Mutating an antibody Fv against a Streptomyces DUF1918 protein

The target is a DUF1918 domain-containing protein from Streptomyces, and the sequence used here may be just one domain of it. The binding site spans several strands, their adjoining loops and a short stretch of helix.

Target sequence: MGGGAMKDGKPWVGDAVRDEVTGRKAIVTDVQHGSRYILRPHAGGGPTWVAEDPERLTVVPREQE

Starting Fv: VH: QITLKESGPTLVKPTQTLTLTCSFSGFSLTNPDYGVGWIRQPPGKALEWLALITWKDVYAHTTSLKTRLTISKDTSKNQVVLTMTNMDPVDTATYYCARENTSGDDGDDYLDIWGQGTTVTVSS VL: ELVLTQPPSVSAAPGQKVTISCSGSSSNIGANGVSWYQQLPGTAPKLLIYDNNKRASGIPDRFSGSKSGTSATLGITGLQTGDEADYYCGTWDVSLDGLVFGGGTELTVL

The two are predicted to dock like this:
Amino acid sequence: MGGGAMKDGKPWVGDAVRDEVTGRKAIVTDVQHGSRYILRPHAGGGPTWVAEDPERLTVVPREQE
Amino acid sequence: QITLKESGPTLVKPTQTLTLTCSFSGFSLTNPDYGVGWIRQPPGKALEWLALITWKDVYAHTTSLKTRLTISKDTSKNQVVLTMTNMDPVDTATYYCARENTSGDDGDDYLDIWGQGTTVTVSS
Amino acid sequence: ELVLTQPPSVSAAPGQKVTISCSGSSSNIGANGVSWYQQLPGTAPKLLIYDNNKRASGIPDRFSGSKSGTSATLGITGLQTGDEADYYCGTWDVSLDGLVFGGGTELTVL
Repeated sequence: MGGGAMKDGKPWVGDAVRDEVTGRKAIVTDVQHGSRYILRPHAGGGPTWVAEDPERLTVVPREQE
Repeated sequence: QITLKESGPTLVKPTQTLTLTCSFSGFSLTNPDYGVGWIRQPPGKALEWLALITWKDVYAHTTSLKTRLTISKDTSKNQVVLTMTNMDPVDTATYYCARENTSGDDGDDYLDIWGQGTTVTVSS
Repeated sequence: ELVLTQPPSVSAAPGQKVTISCSGSSSNIGANGVSWYQQLPGTAPKLLIYDNNKRASGIPDRFSGSKSGTSATLGITGLQTGDEADYYCGTWDVSLDGLVFGGGTELTVL
């Protein structure tokens, strides 16, 4: 089962995602204008980046401890 | 055995469109760990990344050439195609395709297997 | 100027050690793993190091990598004449949304 609910097949704020361009794991921290996703590294630390296309992101299961 | 091989014209006239094909074997773009990227190297100069495409048809292009580049794939044939429009003599270079690997920790993005390269000269 | 800066050349005698630096920024080396590539004369590049310090398959342990802050270093010990090549660092840049390479370092073994 994926991380969060995907109403229109798009990630939501708080979802864990894989950036399919780089394979990096991230958390969605904001969604601007319905299409501009602000990402932070899943592990924390370092700069955020932007995905302008939700197809670039795959929602992933929340990591278990 | 993993291999990639570039094919296409070696001589192109200014303003023409270059189409290069990367044929690969030993891996598949159905695997989410892998993509294929294109890199060029003008004679005596540094490597320049051009574009990549992943298993999910997600792609990226170097910003300076984004309007000139198209990258596509045929997963069933194990081929990736790069098209570059409006060629100019400064685009003379050796063009490489390489496998992108994203299976490392935290999605480290590196080019683990390279083709031999194909030299493209842009001249009248 | 290049996004990643390397010295244009380095040299040392056979058997000695050399280091090659790669200077970047918080959007590239500071954010992502660094890889290193060897290009022997007239050949395609070959991966040496990925994820800052991990050796690719078949690469001897006299090649090493490290990263501190926004800088990375390739170390080569026990230099051999077969190590004469150009060496490139590479990493993803999150601001440019693309892979970037250093300008390359020509290693001469004298």

HC and LC mark the antibody's heavy and light chains, and numbering runs sequentially along each chain. All structures here are predicted, and every effect on binding is judged from the computed interface rather than measured.

In the starting model, HC W55, K56 and V58 gather around target E20, while HC T102 and the backbone of HC P32 hydrogen-bond to target R18. The light chain meets target V21, T22, R24, P47, W49 and R56. Each variant is made from, and compared with, the best design so far, called the incumbent.

1. HC D108Y replaces a CDR-H3 aspartate that only grazes target T22. The variant ranks about the same, so the starting design remains the incumbent. Tyrosine grazes T22 too, suggesting that its ring finds little to rest against.

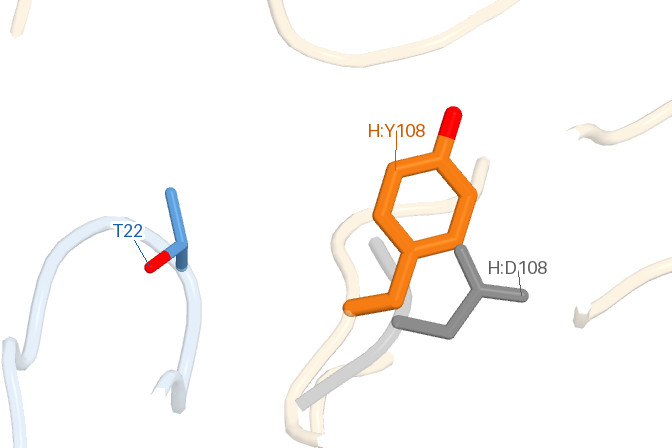
HC D108Y is shown with the old side chain in gray, the new one in orange and target T22 in blue. Each close-up shows one of several predicted models, with close polar atoms joined by dashes; the discussion ignores those that don't recur across predictions.

2. HC G107E adds an acidic side chain to a CDR-H3 position in marginal contact with target R24. The calculation has no clear preference, and glycine stays. Although glutamate could in principle pair with arginine, it makes no consistent contact with the target.

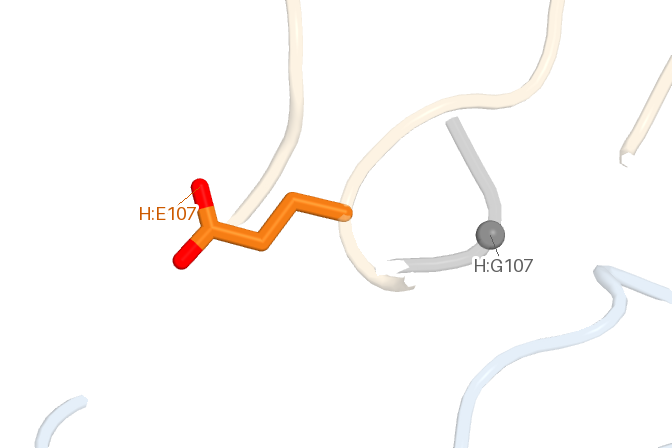
HC G107E is shown with the old binder superimposed on the new pose.

3. LC D97S changes the CDR-L3 aspartate that forms a salt bridge with target R56. The modelled interaction gets far weaker, and the mutation is dropped. The variant has no reliably predicted binding orientation. Serine is short and uncharged, so loss of the charge pair is the likely cause.

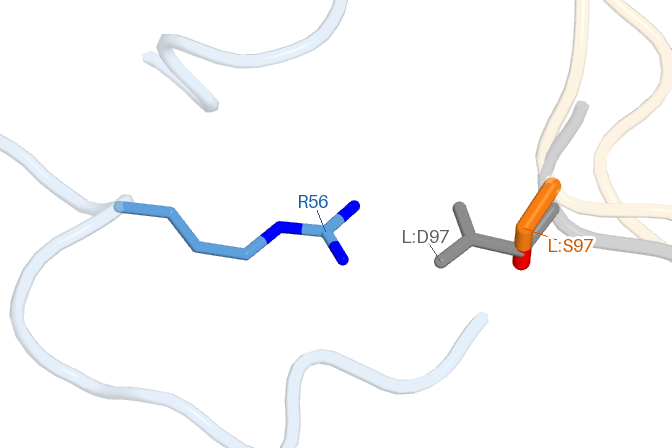
LC D97S is shown beside target R56.

4. HC Y59N alters a CDR-H2 tyrosine with no consistent target contact. The ranking is essentially unchanged, as is the incumbent. Asparagine just brushes target V21, and neither side chain appears to contribute much.

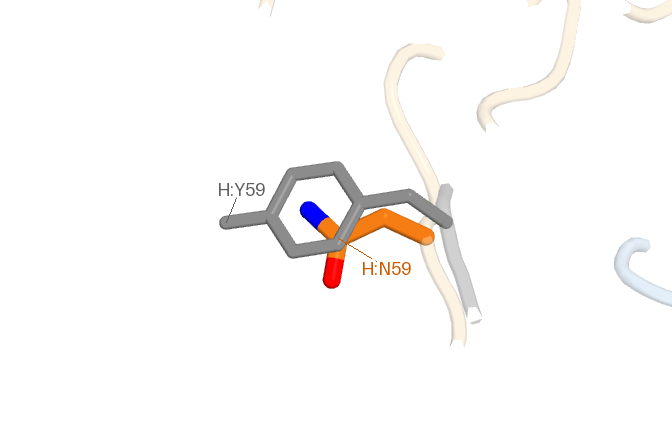
HC Y59N is shown with no target residue near enough to draw.

5. HC V58T puts a hydroxyl in place of a methyl on a CDR-H2 valine lying against target E20, V21 and R56. The two designs rank about level, and valine is retained. Threonine keeps only the packing against R56, but its similar branched shape may make it an adequate substitute.

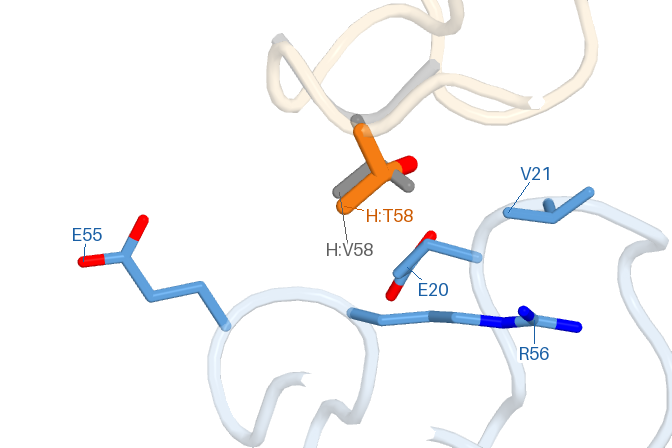
HC V58T is shown among target E20, V21, E55 and R56.

6. LC S26D introduces a charge at a CDR-L1 serine that lightly touches target P47. The modelled interaction holds steady, and the mutation is not carried forward. Aspartate touches P47 just as lightly, as befits a position on the rim of the interface.

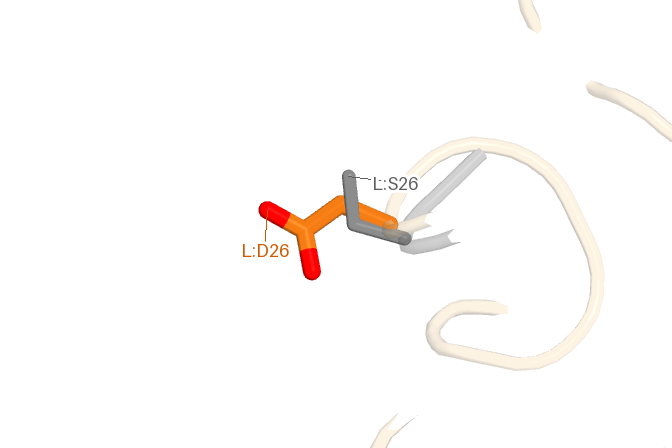
LC S26D is shown without any target residue in drawing range.

7. HC D33Y exchanges a CDR-H1 aspartate, in faint contact with target R18, for an aromatic residue. The calculation strongly disfavors it, so aspartate stays. No dependable pose emerges, and the old contact is too slight to explain the result. Lost long-range attraction to R18 and crowding by the ring are both possibilities.

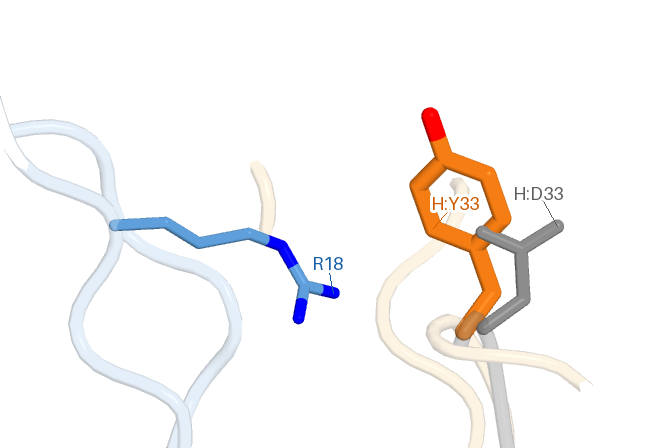
HC D33Y is shown near target R18, with the variant superimposed on the earlier design's pose.

8. LC W92H changes the CDR-L3 tryptophan that rests on target V21 and T22. This variant ranks worse and is set aside. Its placement on the target is uncertain, so no new contacts can be assigned. The smaller, more polar histidine probably covers the methyl groups of these target residues less well.

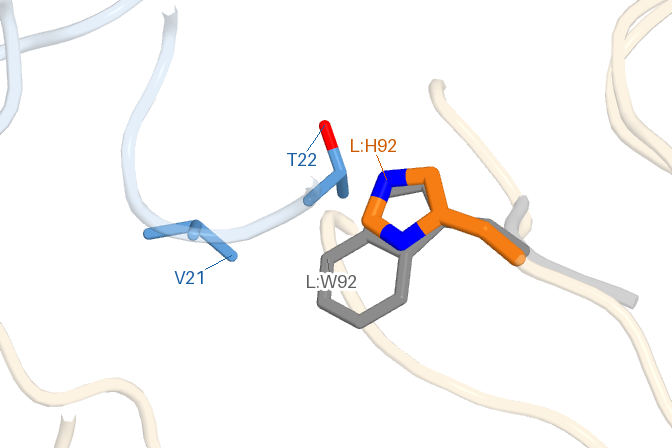
LC W92H is shown with target V21 and T22.

9. HC D109L replaces a CDR-H3 aspartate that skims target V21 and T22. The modelled interaction gets stronger, and the variant becomes the incumbent. Leucine only skims T22, so direct contacts do not explain the gain. A nonpolar side chain may be easier to accommodate beside this loop than a carboxylate, which is costly to shield from water.

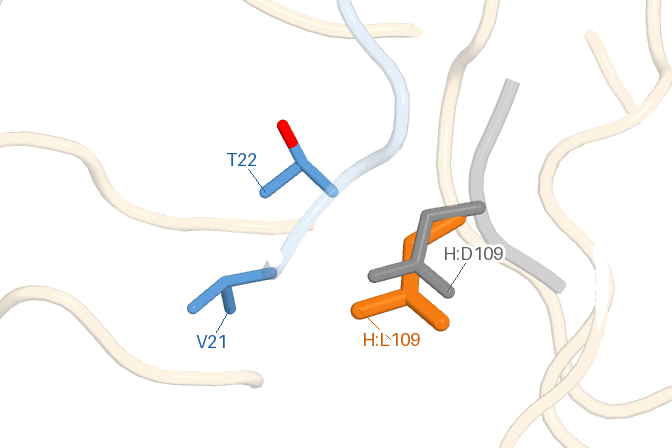
HC D109L is shown next to target V21 and T22.

10. HC E100R reverses the charge of a CDR-H3 glutamate in slight contact with target V21 and T22. The calculation favors the mutation, which joins HC L109 in the incumbent. Arginine hydrogen-bonds to the backbone of target E20 and V21, while HC P32 and T102 lose their hydrogen bonds to target R18. Unlike glutamate, arginine can donate to backbone carbonyls, and this, perhaps with its positive charge near E20, appears to outweigh the losses.

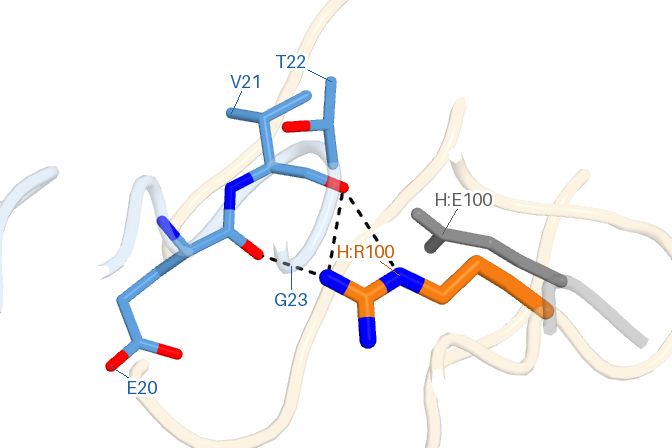
HC E100R is shown with target E20, V21, T22 and G23.

11. LC V94I lengthens a CDR-L3 side chain that sits against target P47 and W49. The variant ranks better and takes over as the incumbent. Isoleucine keeps both partners and plausibly fills the space against their rings more fully. Elsewhere, HC L109 gains a backbone-to-backbone hydrogen bond with target T22, and HC V58 stops packing against target V21, so a small shift in the fit may also contribute.

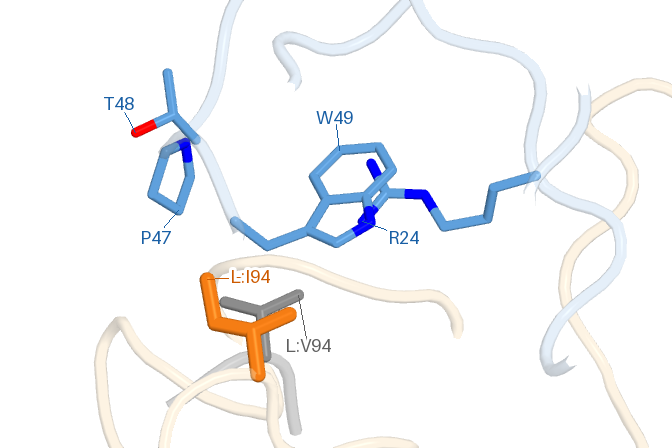
LC V94I is shown with target R24, P47, T48 and W49.

12. HC D108N neutralizes an aspartate that, in the present incumbent, lies against target R24 and forms a salt bridge with it. The ranking hardly moves, and aspartate is kept. Asparagine gives up those contacts and merely grazes target T22. The salt bridge therefore seems to add little, in keeping with the earlier tolerance of tyrosine here.

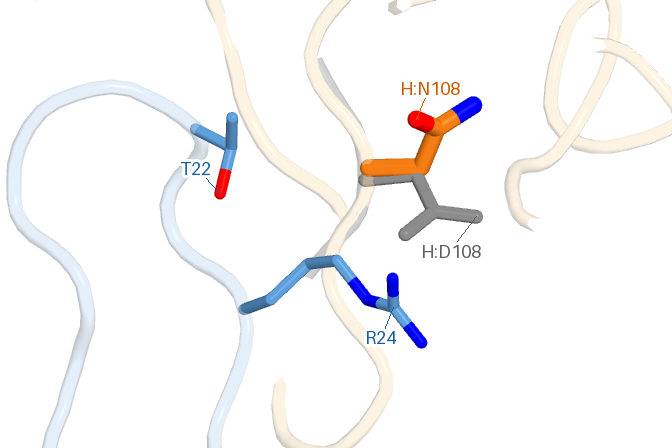
HC D108N is shown with target T22 and R24.

13. HC L52I moves the branch point of a CDR-H2 leucine packed against target V21. The calculation neither favors nor disfavors the change, and the incumbent stands. Isoleucine meets V21 only glancingly, which suggests that close packing at this position is not essential.

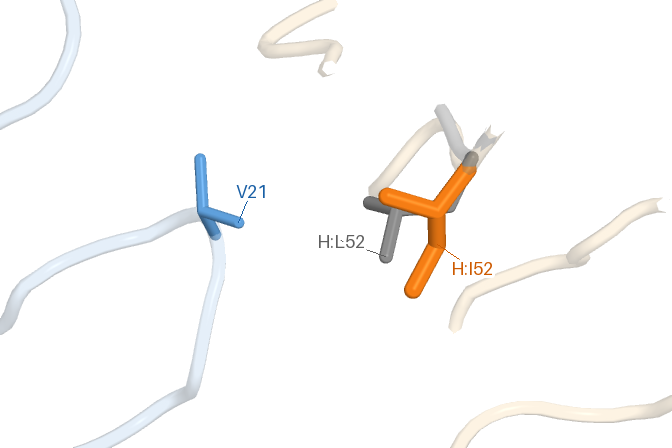
HC L52I is shown beside target V21.

14. LC N32I replaces the CDR-L1 asparagine that hydrogen-bonds to target R24. The modelled interaction weakens, so asparagine remains. Isoleucine lies against R24, but its side chain cannot hydrogen-bond, and the backbone bond between HC L109 and target T22 also disappears. Nonpolar contact apparently does not make up for the polar one.

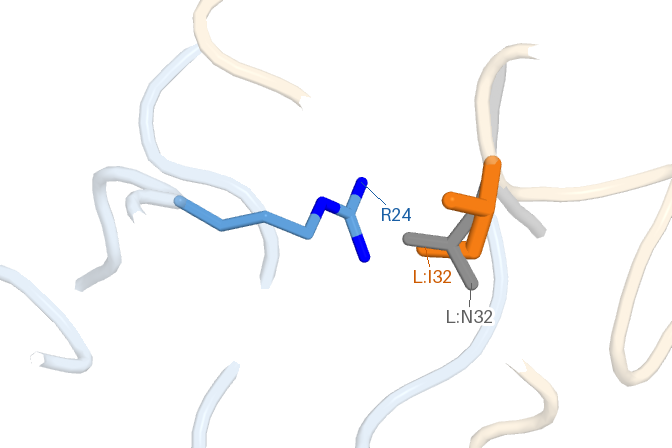
LC N32I is shown next to target R24.

15. HC L109S substitutes a small polar residue for the leucine that now packs against target T22 and shares a backbone hydrogen bond with it. The variant ranks worse and is not kept. Serine scarcely reaches T22, the backbone bond is gone, and HC L52 no longer packs against target V21. Since leucine outranks both aspartate and serine, its nonpolar bulk probably matters beyond the simple absence of charge.

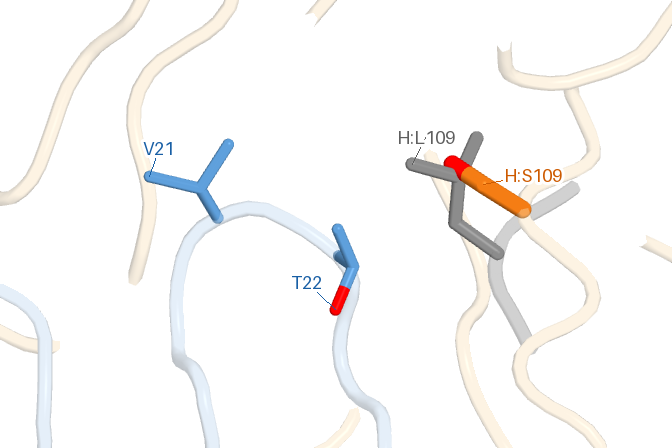
HC L109S is shown with target V21 and T22.

The best design overall is variant 11, which carries HC D109L, HC E100R and LC V94I. It ranks far better than the start, and its interface is predicted with confidence.

Final Fv: VH: QITLKESGPTLVKPTQTLTLTCSFSGFSLTNPDYGVGWIRQPPGKALEWLALITWKDVYAHTTSLKTRLTISKDTSKNQVVLTMTNMDPVDTATYYCARRNTSGDDGDLYLDIWGQGTTVTVSS VL: ELVLTQPPSVSAAPGQKVTISCSGSSSNIGANGVSWYQQLPGTAPKLLIYDNNKRASGIPDRFSGSKSGTSATLGITGLQTGDEADYYCGTWDISLDGLVFGGGTELTVL

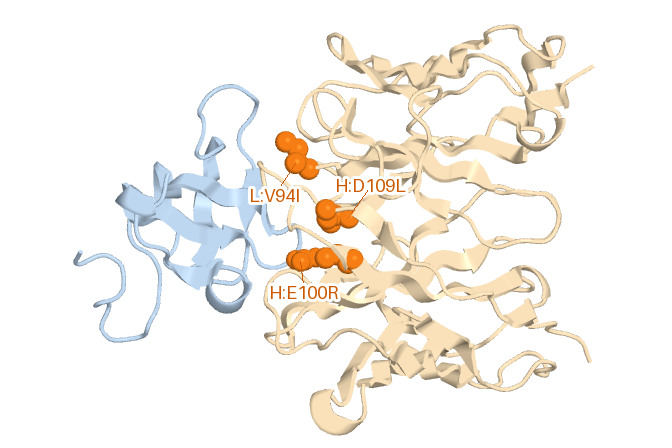
The final complex is shown with the target in pale blue, the binder in pale orange and the side chains that differ from the start as orange spheres.

The predictions favor a binder that surrounds the target loop from E20 to T22, with arginine at HC 100 to bond to its backbone, and leucine at HC 109 and tryptophan at LC 92 to supply nonpolar bulk. HC W55 and K56 also contact target E20 in both the starting and final models, though neither is varied. Around this core, the calculation prefers aspartate at LC 97 opposite target R56, hydrogen-bonding asparagine at LC 32 opposite target R24, and isoleucine over valine at LC 94 against target P47 and W49.

The changes predicted to be costly are small or polar replacements at HC 109 and LC 92, acidic residues at HC 100 and 109, a nonpolar residue at LC 32, and above all serine at LC 97 or tyrosine in place of the aspartate at HC 33. HC 52, 58, 59, 107 and 108 and LC 26 appear more permissive, at least for the mutations tried.